# Substitutions in a minibinder against an anti-sigma factor antagonist

The target was an anti-sigma factor antagonist from Planctomycetota.

Target sequence: MPKRRRDVEFKEQKVGAVLVLRPEGPLKADSAEDLKNRMTQAMGESLGRCVLDASAIQFIDSRGLETLLEINEAVAQTGHLLKLCGANETVREVLDLTQLAAQFEQFPDVSSAVRSFL

Starting binder sequence: MPRRRRRRRSRRSRRRLFRILNEQFDRVSRAFAEVVRREGAGSARAAELAALIRDLDDLLDDAFRRGGFANDDKFEEFLRHLRRAKEAIAR

This is the structural model for those sequences.
Amino acid sequence: MPKRRRDVEFKEQKVGAVLVLRPEGPLKADSAEDLKNRMTQAMGESLGRCVLDASAIQFIDSRGLETLLEINEAVAQTGHLLKLCGANETVREVLDLTQLAAQFEQFPDVSSAVRSFL
Amino acid sequence: MPRRRRRRRSRRSRRRLFRILNEQFDRVSRAFAEVVRREGAGSARAAELAALIRDLDDLLDDAFRRGGFANDDKFEEFLRHLRRAKEAIAR
């Protein structure tokens, strides 16, 4: 069987009206494009009540960071700040070093991020 | 959706990332100038920063000419050098 390129697996859950999206794996070229597509769809479905759960992202490469910038632009068009939670030390460091940390609302976990919509 | 729109957005995001990274390089470079002014170019901290800045500059120049970092290792190297430079400035 040929090796099949698969979309990156995403765990999704609804917590009230909030849609929580958890990509599983590093944020690289292919997975970052898949994340962008799903985030755009989720924002429409949830009327902007979305949380990006980064707890299963081991690291972000430069292509992943480019795509995160595209997502940030799309979220800003809706008048919302991207809510990100659960980032590990490696991911947080990339966001700090690149000055992107201030462009997101960051939370330690899903519960605190979801509560921020209350 | 035309392919031209996808290429333009991808290229715009890449340009934005390079601008951000150059801004971080410029911040480190300005801090280095302050270290040289206060401690002298021959100080251990100034020597460490000079080496890091040279490496950062080389990595950015190569990434700019290529239209992106050659591979994940080059981007990680840039981040490591940037972190070390920021740490040296903070000491």
């Amino acid at each position: 069987m040929p090796k099949r390129r698969r979309d990156v697996e995403f765990k999704e859950q609804k917590v009230g009206a909030v849609l929580v999206l958890r990509p599983e794996g590093p944020l690289k070229a292919d997975s970052a494009e898949d994340l962008k597509n799903r985030m755009t769809q989720a924002m429409g479905e949830s009327l902007g009540r979305c949380v990006l759960d980064a707890s299963a992202i081991q690291f972000i490469d430069s292509r992943g960071l480019e795509t995160l910038l595209e997502i940030n632009e799309a979220v800003a068009q809706t008048g919302h700040l991207l809510k990100l939670c659960g980032a590990n030390e490696t991911v947080r460091e990339v966001l700090d070093l690149t000055q992107l940390a201030a462009q997101f609302e960051q939370f330690p976990d899903v519960s605190s991020a979801v509560r921020s919509f209350l | 959706m035309p392919r031209r729109r996808r290429r333009r957005r991808s290229r715009r995001s890449r340009r934005r990332l390079f601008r951000i990274l150059n801004e971080q390089f410029d911040r480190v470079s300005r801090a280095f100038a302050e270290v040289v002014r206060r401690e002298g170019a021959g100080s251990a901290r100034a020597a460490e920063l000079a080496a890091l800045i040279r490496d950062l500059d080389d990595l950015l120049d190569d990434a700019f000419r290529r239209g992106g970092f050659a591979n994940d290792d080059k981007f990680e190297e840039f981040l490591r050098h940037l972190r070390r430079a920021k740490e040296a400035i903070a000491r």

All structures and binding outcomes described here were computed, not measured in experiments.

## Contacts around target Glu70 and Glu73

The first variant changed binder Arg16 to Lys and Val28 to Ile, both in helix 2, and was predicted to be neutral, so the starting design remained the parent sequence. Lys16 still lay against target Leu69 but lacked the arginine's salt bridge to target Glu73 and hydrogen bond to target Gln103, which suggested that those polar contacts were dispensable. Position 28 had no stable partner in either form.

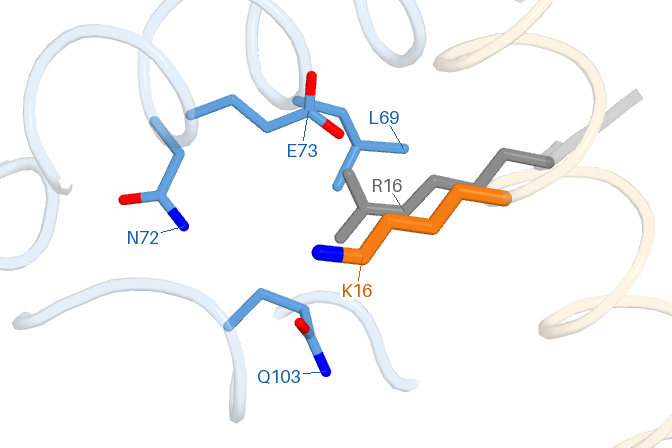
Arg16 to Lys, with the old side chain in gray, the new one in orange, and target Leu69, Asn72, Glu73 and Gln103 in blue. Here and below, any dashes link polar atoms that lie close in one sampled model; some don't hold up in repeat predictions, and the text doesn't count them.

With Arg12 to His in helix 2 and Leu79 to His in helix 4, the modelled interaction got weaker, and the pair was dropped. Arg12 had formed a salt bridge with target Glu73, while Leu79 had rested against target Val94 and Leu97. The variant could not be placed reliably, but histidine was plausibly a poor replacement for either a full positive charge or a nonpolar side chain.

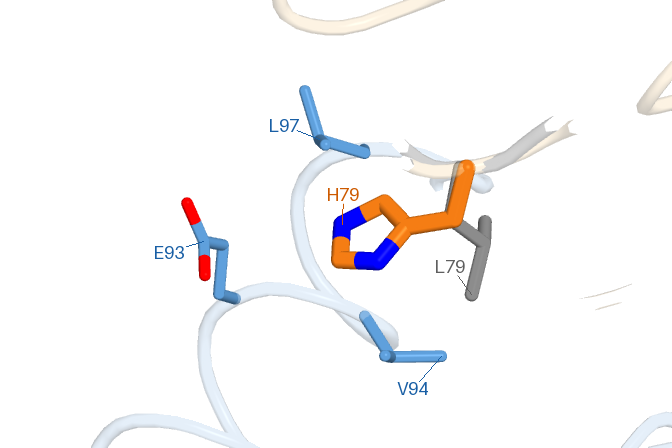
Leu79 to His, shown with target Glu93, Val94 and Leu97.

Arg9 to Tyr and Ser10 to Arg, in the loop before helix 2, were computed to be favorable and entered the parent sequence. Arg9 had sat near the similarly charged target Lys36, whereas Tyr9 leaned against target Glu70. Ser10 had only grazed target Glu66; Arg10 formed a salt bridge with target Glu33, although it also approached target Arg63. Relieved repulsion, the new contacts or both may have contributed.

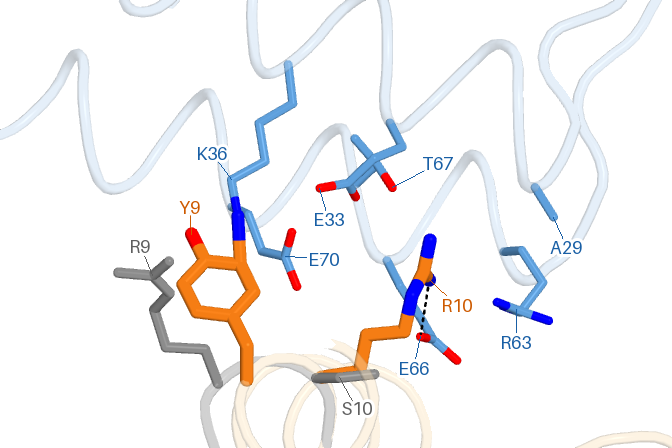
Arg9 to Tyr and Ser10 to Arg, with target residues including Glu33, Lys36, Arg63, Glu66 and Glu70.

## The surface from target Asp61 to Glu73

Ser29 to Val in helix 2, combined with Asp72 to Ser in helix 4, was predicted to be beneficial, and both were kept. Asp72 had placed a negative charge beside target Asp61, and the neutral serine hydrogen-bonded to that residue instead. This offered the likeliest explanation, although Val29, which like Ser29 had no lasting target contact, was not tested separately.

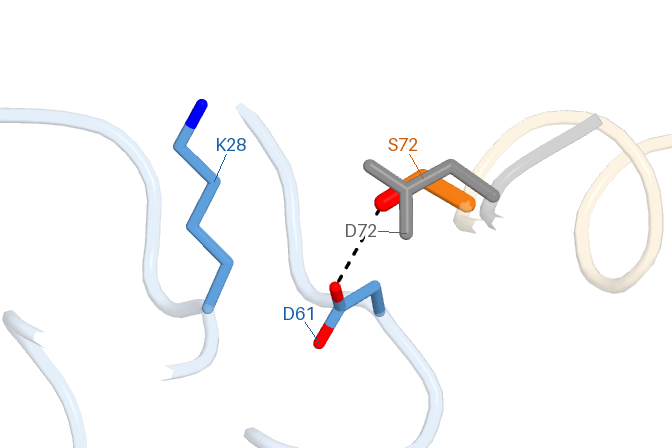
Asp72 to Ser, shown with target Lys28 and Asp61.

Changing Ser72 to Lys and Lys86 to Ile, both in helix 4, made the modelled interaction much weaker, and neither was retained. Despite its complementary charge, Lys72 gave up the hydrogen bond to target Asp61 and lay against target Phe59. Ile86 only brushed target Leu97, where Lys86 had made fuller contact, and binder Tyr9 lost contact with target Glu70. Lysine may have been too long for position 72.

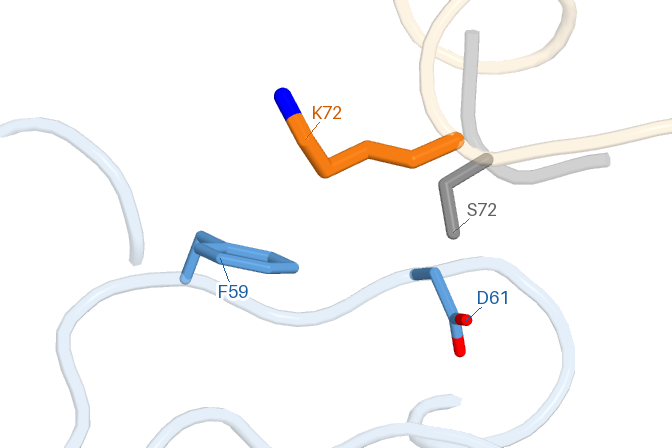
Ser72 to Lys, shown with target Phe59 and Asp61.

The variant carrying Arg16 to Glu and, in helix 4, Phe75 to Leu was far inferior by the score and was discarded. Phe75 had spanned target Asp61, Ser62 and Leu65, of which the smaller leucine reached only Ser62. Glu16 stayed against target Leu69 but lost the hydrogen bond to target Gln103. Binder Ser72 also lost its bond to target Asp61, while binder Phe69 gained a backbone hydrogen bond to target Ser62. Reduced packing and an acidic side chain near an acidic surface were both plausible costs.

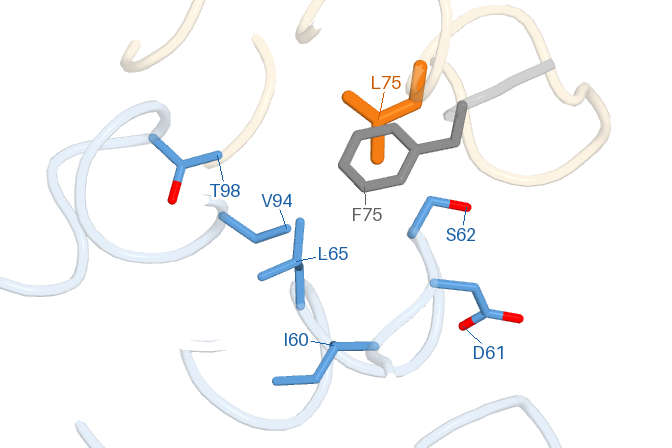
Phe75 to Leu, shown with target Ile60, Asp61, Ser62, Leu65, Val94 and Thr98.

Arg10 to Glu in the loop and Leu82 to Gly in helix 4 were together predicted to be strongly deleterious and were rejected. Position 10 lost its salt bridge to target Glu33, and both position 82 and binder Lys86 lost contact with target Leu97. New contacts from Leu17 to target Leu69 and from Phe75 to target Thr98 did not compensate. Glycine may also have destabilized the helix.

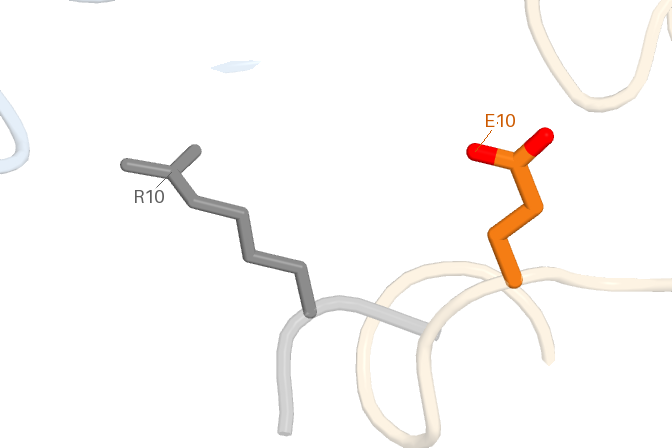
Arg10 to Glu, with the old binder laid onto the new pose and no target residue near enough to be drawn.

Arg10 to Ser, paired with Ser13 to Phe in helix 2, was computed to be unfavorable, leaving the parent sequence unchanged. Position 10 exchanged its salt bridge to target Glu33 for a backbone hydrogen bond to target Glu70. Ser13 had touched target Glu66 and Glu70, hydrogen-bonding to the latter; Phe13 covered target Leu69, Glu70 and Glu73 without that bond. A nonpolar ring may have suited this largely acidic patch less well than a hydroxyl.

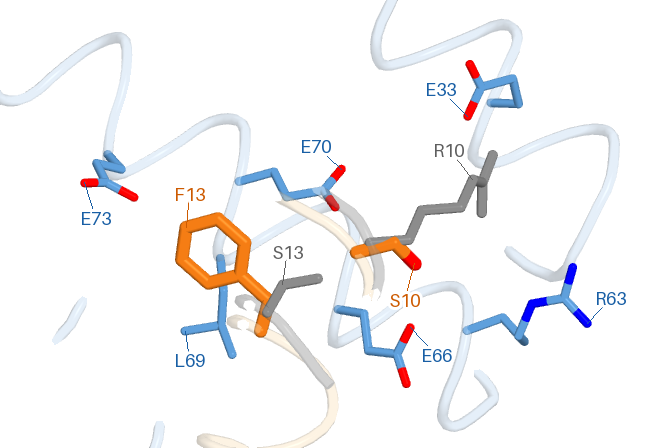
Arg10 to Ser and Ser13 to Phe, shown with target Glu33, Arg63, Glu66, Leu69, Glu70 and Glu73.

Two helix 2 substitutions, Arg14 to His and Leu17 to Lys, were predicted to be very harmful and were not carried forward. Arg14 had formed a salt bridge with target Glu66, and Leu17 had nestled among target Ser62, Leu65 and Glu66. The variant's binding geometry was too uncertain to assign new contacts, but losing the ion pair and putting a charge beside target Leu65 were possible causes.

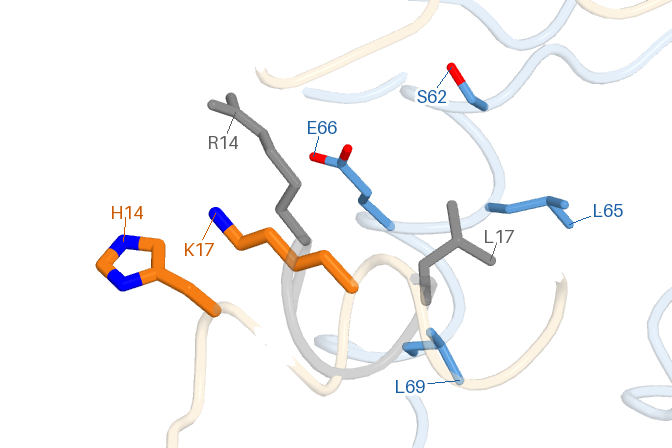
Arg14 to His and Leu17 to Lys, with the variant laid onto the earlier design's pose beside target Ser62, Leu65, Glu66 and Leu69.

When Arg16 to Lys was combined with Phe64 to Asp in helix 3, the modelled interaction got stronger, and this variant became the parent sequence. Lys16 preserved the contact with target Leu69 and the hydrogen bond to target Gln103. Position 64 had no consistent target contact before or after, although binder Phe69 now settled against target Ser62. The first variant's neutral result hinted at a role for Asp64, but the backgrounds differed and neither substitution was isolated.

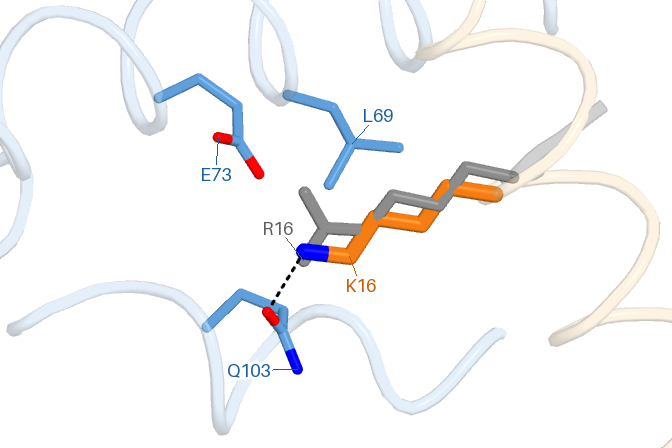
Arg16 to Lys, shown with target Leu69, Glu73 and Gln103.

Phe69 to Gln, in the loop before helix 4, and Ser72 to Asn were computed to be highly unfavorable and were set aside. Gln69 lost the ring's contact with target Ser62, while Asn72 kept the hydrogen bond to target Asp61 and added one to target Ser62. Helix 2 gained contacts around target Thr98 and Leu100, but Leu21 parted from target Thr98 and Lys16 from target Gln103. The added hydrogen bond apparently could not offset the other changes.

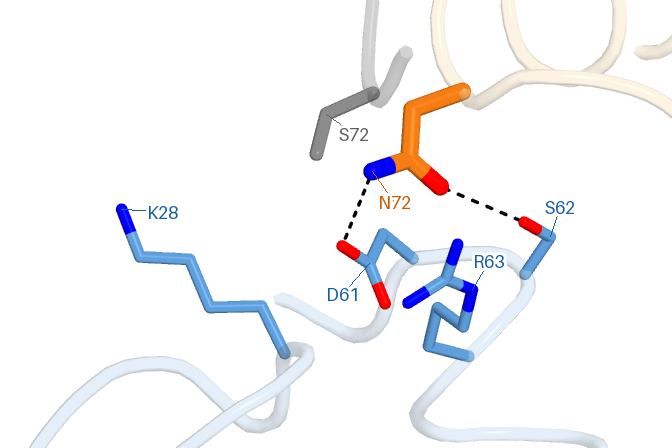
Ser72 to Asn, shown with target Lys28, Asp61, Ser62 and Arg63.

A variant with Arg11 to Gln in the loop and Arg14 to Met in helix 2 was inferior by the score and was not adopted. Position 11 had no regular partner in either model. Met14 still touched target Glu66 and avoided the arginine's proximity to target Arg63, but it could not form the salt bridge. The attraction to target Glu66 had probably outweighed the neighboring repulsion.

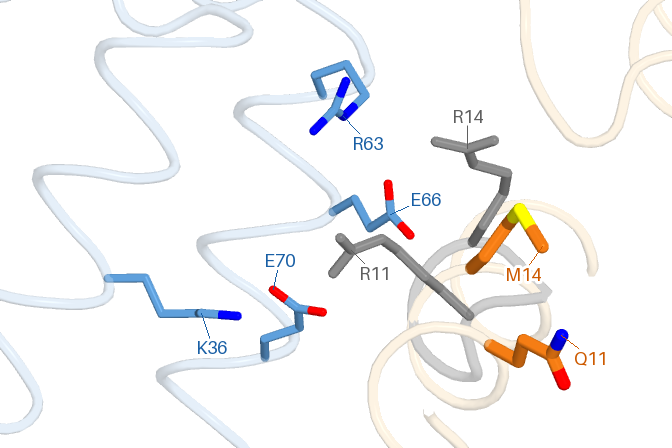
Arg11 to Gln and Arg14 to Met, shown with target Lys36, Arg63, Glu66 and Glu70.

After Arg12 to Ser and Phe75 to His, the modelled interaction was far weaker, so the parent sequence stood. Ser12 lost the salt bridge to target Glu73. His75 remained against target Asp61 and Ser62 but no longer reached the nonpolar target residues Leu65 and Val94. As with the earlier leucine, this suggested a need for a large hydrophobic ring at position 75, although both tests included a second substitution.

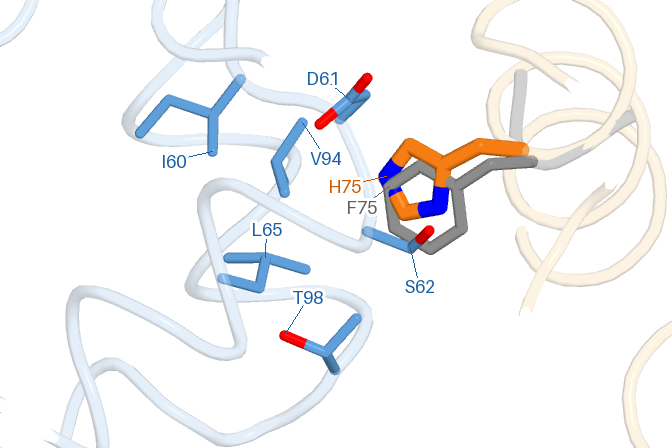
Phe75 to His, shown with target Ile60, Asp61, Ser62, Leu65, Val94 and Thr98.

## The patch around target Leu97 and Gln99

Ile20 to Leu in helix 2 and Arg54 to Glu in helix 3 were predicted to be helpful and joined the parent sequence. Ile20 had only skimmed target Thr98 and Leu100, whereas Leu20 made firmer contact with the latter, perhaps because leucine branches farther from the backbone. Position 54 had no persistent target contact, but an indirect effect of its charge reversal could not be excluded.

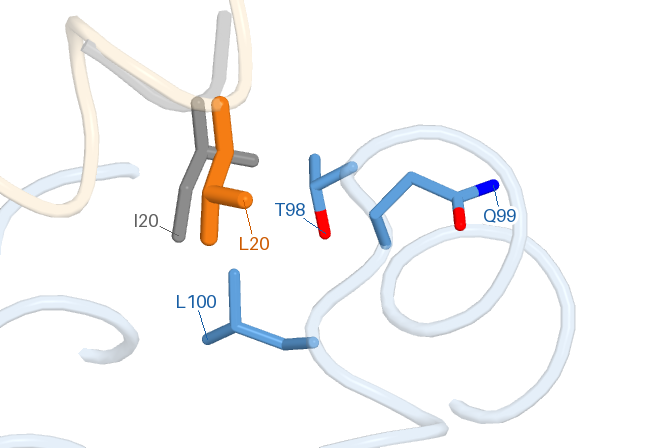
Ile20 to Leu, shown with target Thr98, Gln99 and Leu100.

The single substitution Lys86 to Phe, in helix 4, was superior by the score and was retained. Both side chains lay against target Leu97, but the ring probably supplied a broader nonpolar surface, with a reach that the earlier isoleucine lacked. Binder Leu20 gained contact and a backbone hydrogen bond with target Gln99, to which binder Glu23 also bonded. Contacts from Phe69 to target Ser62 and from Phe75 to target Val94 were lost.

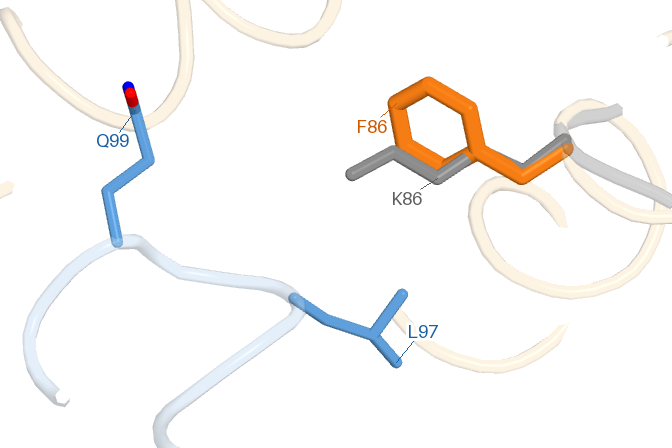
Lys86 to Phe, shown with target Leu97 and Gln99.

Arg11 to Glu in the loop, together with Arg83 to Asn in helix 4, was predicted to be deleterious and was dropped. In this parent sequence, Arg11 formed salt bridges with target Glu66 and Glu70 despite lying near target Arg63; Glu11 found no stable partner. Asn83 kept the contact with target Leu97 but lost the salt bridge to target Glu93. Lost charge pairing at either site could have explained the result.

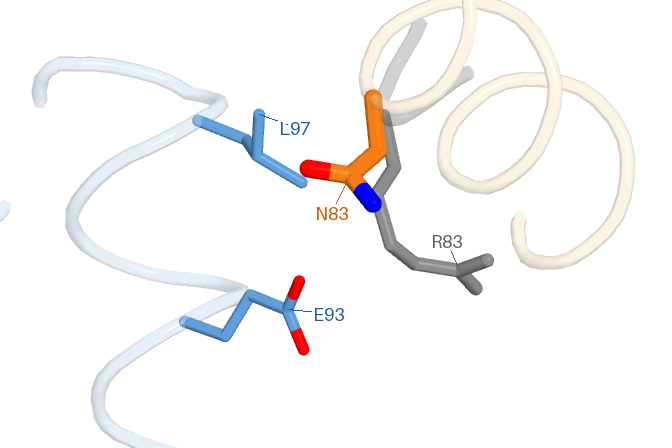
Arg83 to Asn, shown with target Glu93 and Leu97.

Ser13 to Lys and Gln24 to Thr, both in helix 2, were computed to be strongly unfavorable, and neither was kept. Lys13 lost the serine's contacts with target Glu66 and Glu70. Thr24 stayed against target Gln99 and hydrogen-bonded to it, but lacked the glutamine's bond to the backbone of target Leu97. Binder Arg12 lost its salt bridge to target Glu73, and binder Arg15 paired with target Glu66 as Arg14 ceased to rest against it. Like phenylalanine, lysine may have been too bulky at position 13.

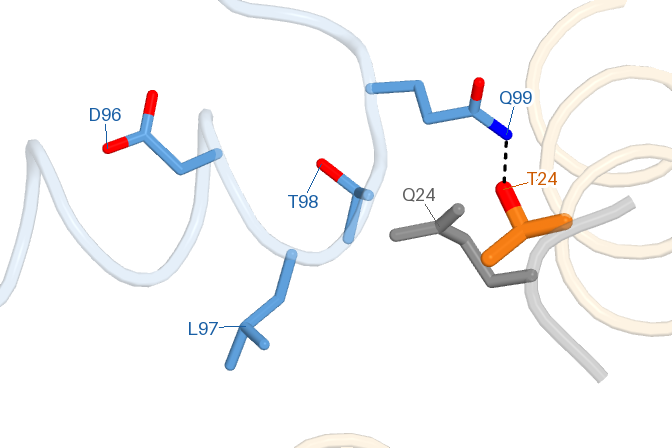
Gln24 to Thr, shown with target Asp96, Leu97, Thr98 and Gln99.

## The interface as a whole

The best design overall was the variant that introduced Lys86 to Phe. It also carried Arg9 to Tyr, Ser10 to Arg, Arg16 to Lys, Ile20 to Leu, Ser29 to Val, Arg54 to Glu, Phe64 to Asp and Asp72 to Ser. Its modelled interaction was far stronger than that of the starting design, and its interface was predicted with confidence.

Final binder sequence: MPRRRRRRYRRRSRRKLFRLLNEQFDRVVRAFAEVVRREGAGSARAAELAALIEDLDDLLDDADRRGGFANSDKFEEFLRHLRRAFEAIAR

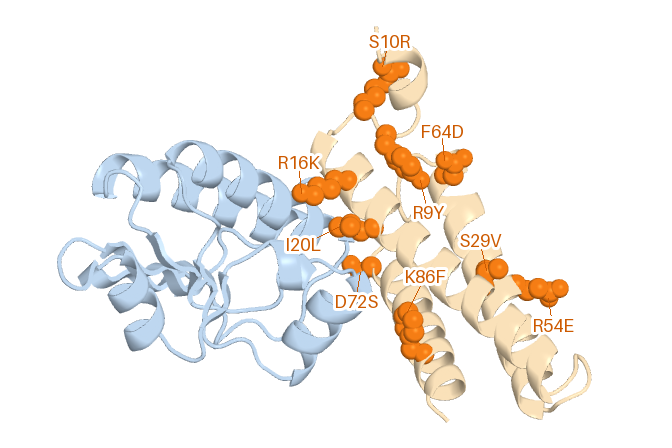
The final complex, with the target in pale blue, the binder in pale orange and the side chains that differ from the start as orange spheres.

The predictions favored a nonpolar center built from binder helices 2 and 4. Leu17 and Phe75 covered target Ser62 and Leu65, while Leu79, Leu82 and Phe86 gathered around target Leu97. Beside them, Leu21 met target Thr98, and Leu20, Glu23, Gln24 and Arg27 engaged target Gln99, with Gln24 also bonding to the target backbone.

Around that center, the models favored arginines at binder positions 11, 12, 14 and 83, facing the acidic target residues Glu66, Glu70, Glu73 and Glu93. Either lysine or arginine served at position 16, against target Leu69. Small hydrogen-bonding serines were preferred at position 13, beside target Glu70, and position 72, beside target Asp61.

Only Phe86 was tested alone, so the other preferences were inferred from paired substitutions and modelled contacts. On that evidence, the predictions favored avoiding a negative charge next to target Asp61, larger side chains at binder positions 13 and 72, removal of the salt-bridging arginines at 11, 12, 14 and 83, and polar or smaller replacements for the hydrophobic residues at 17, 75, 79 and 82.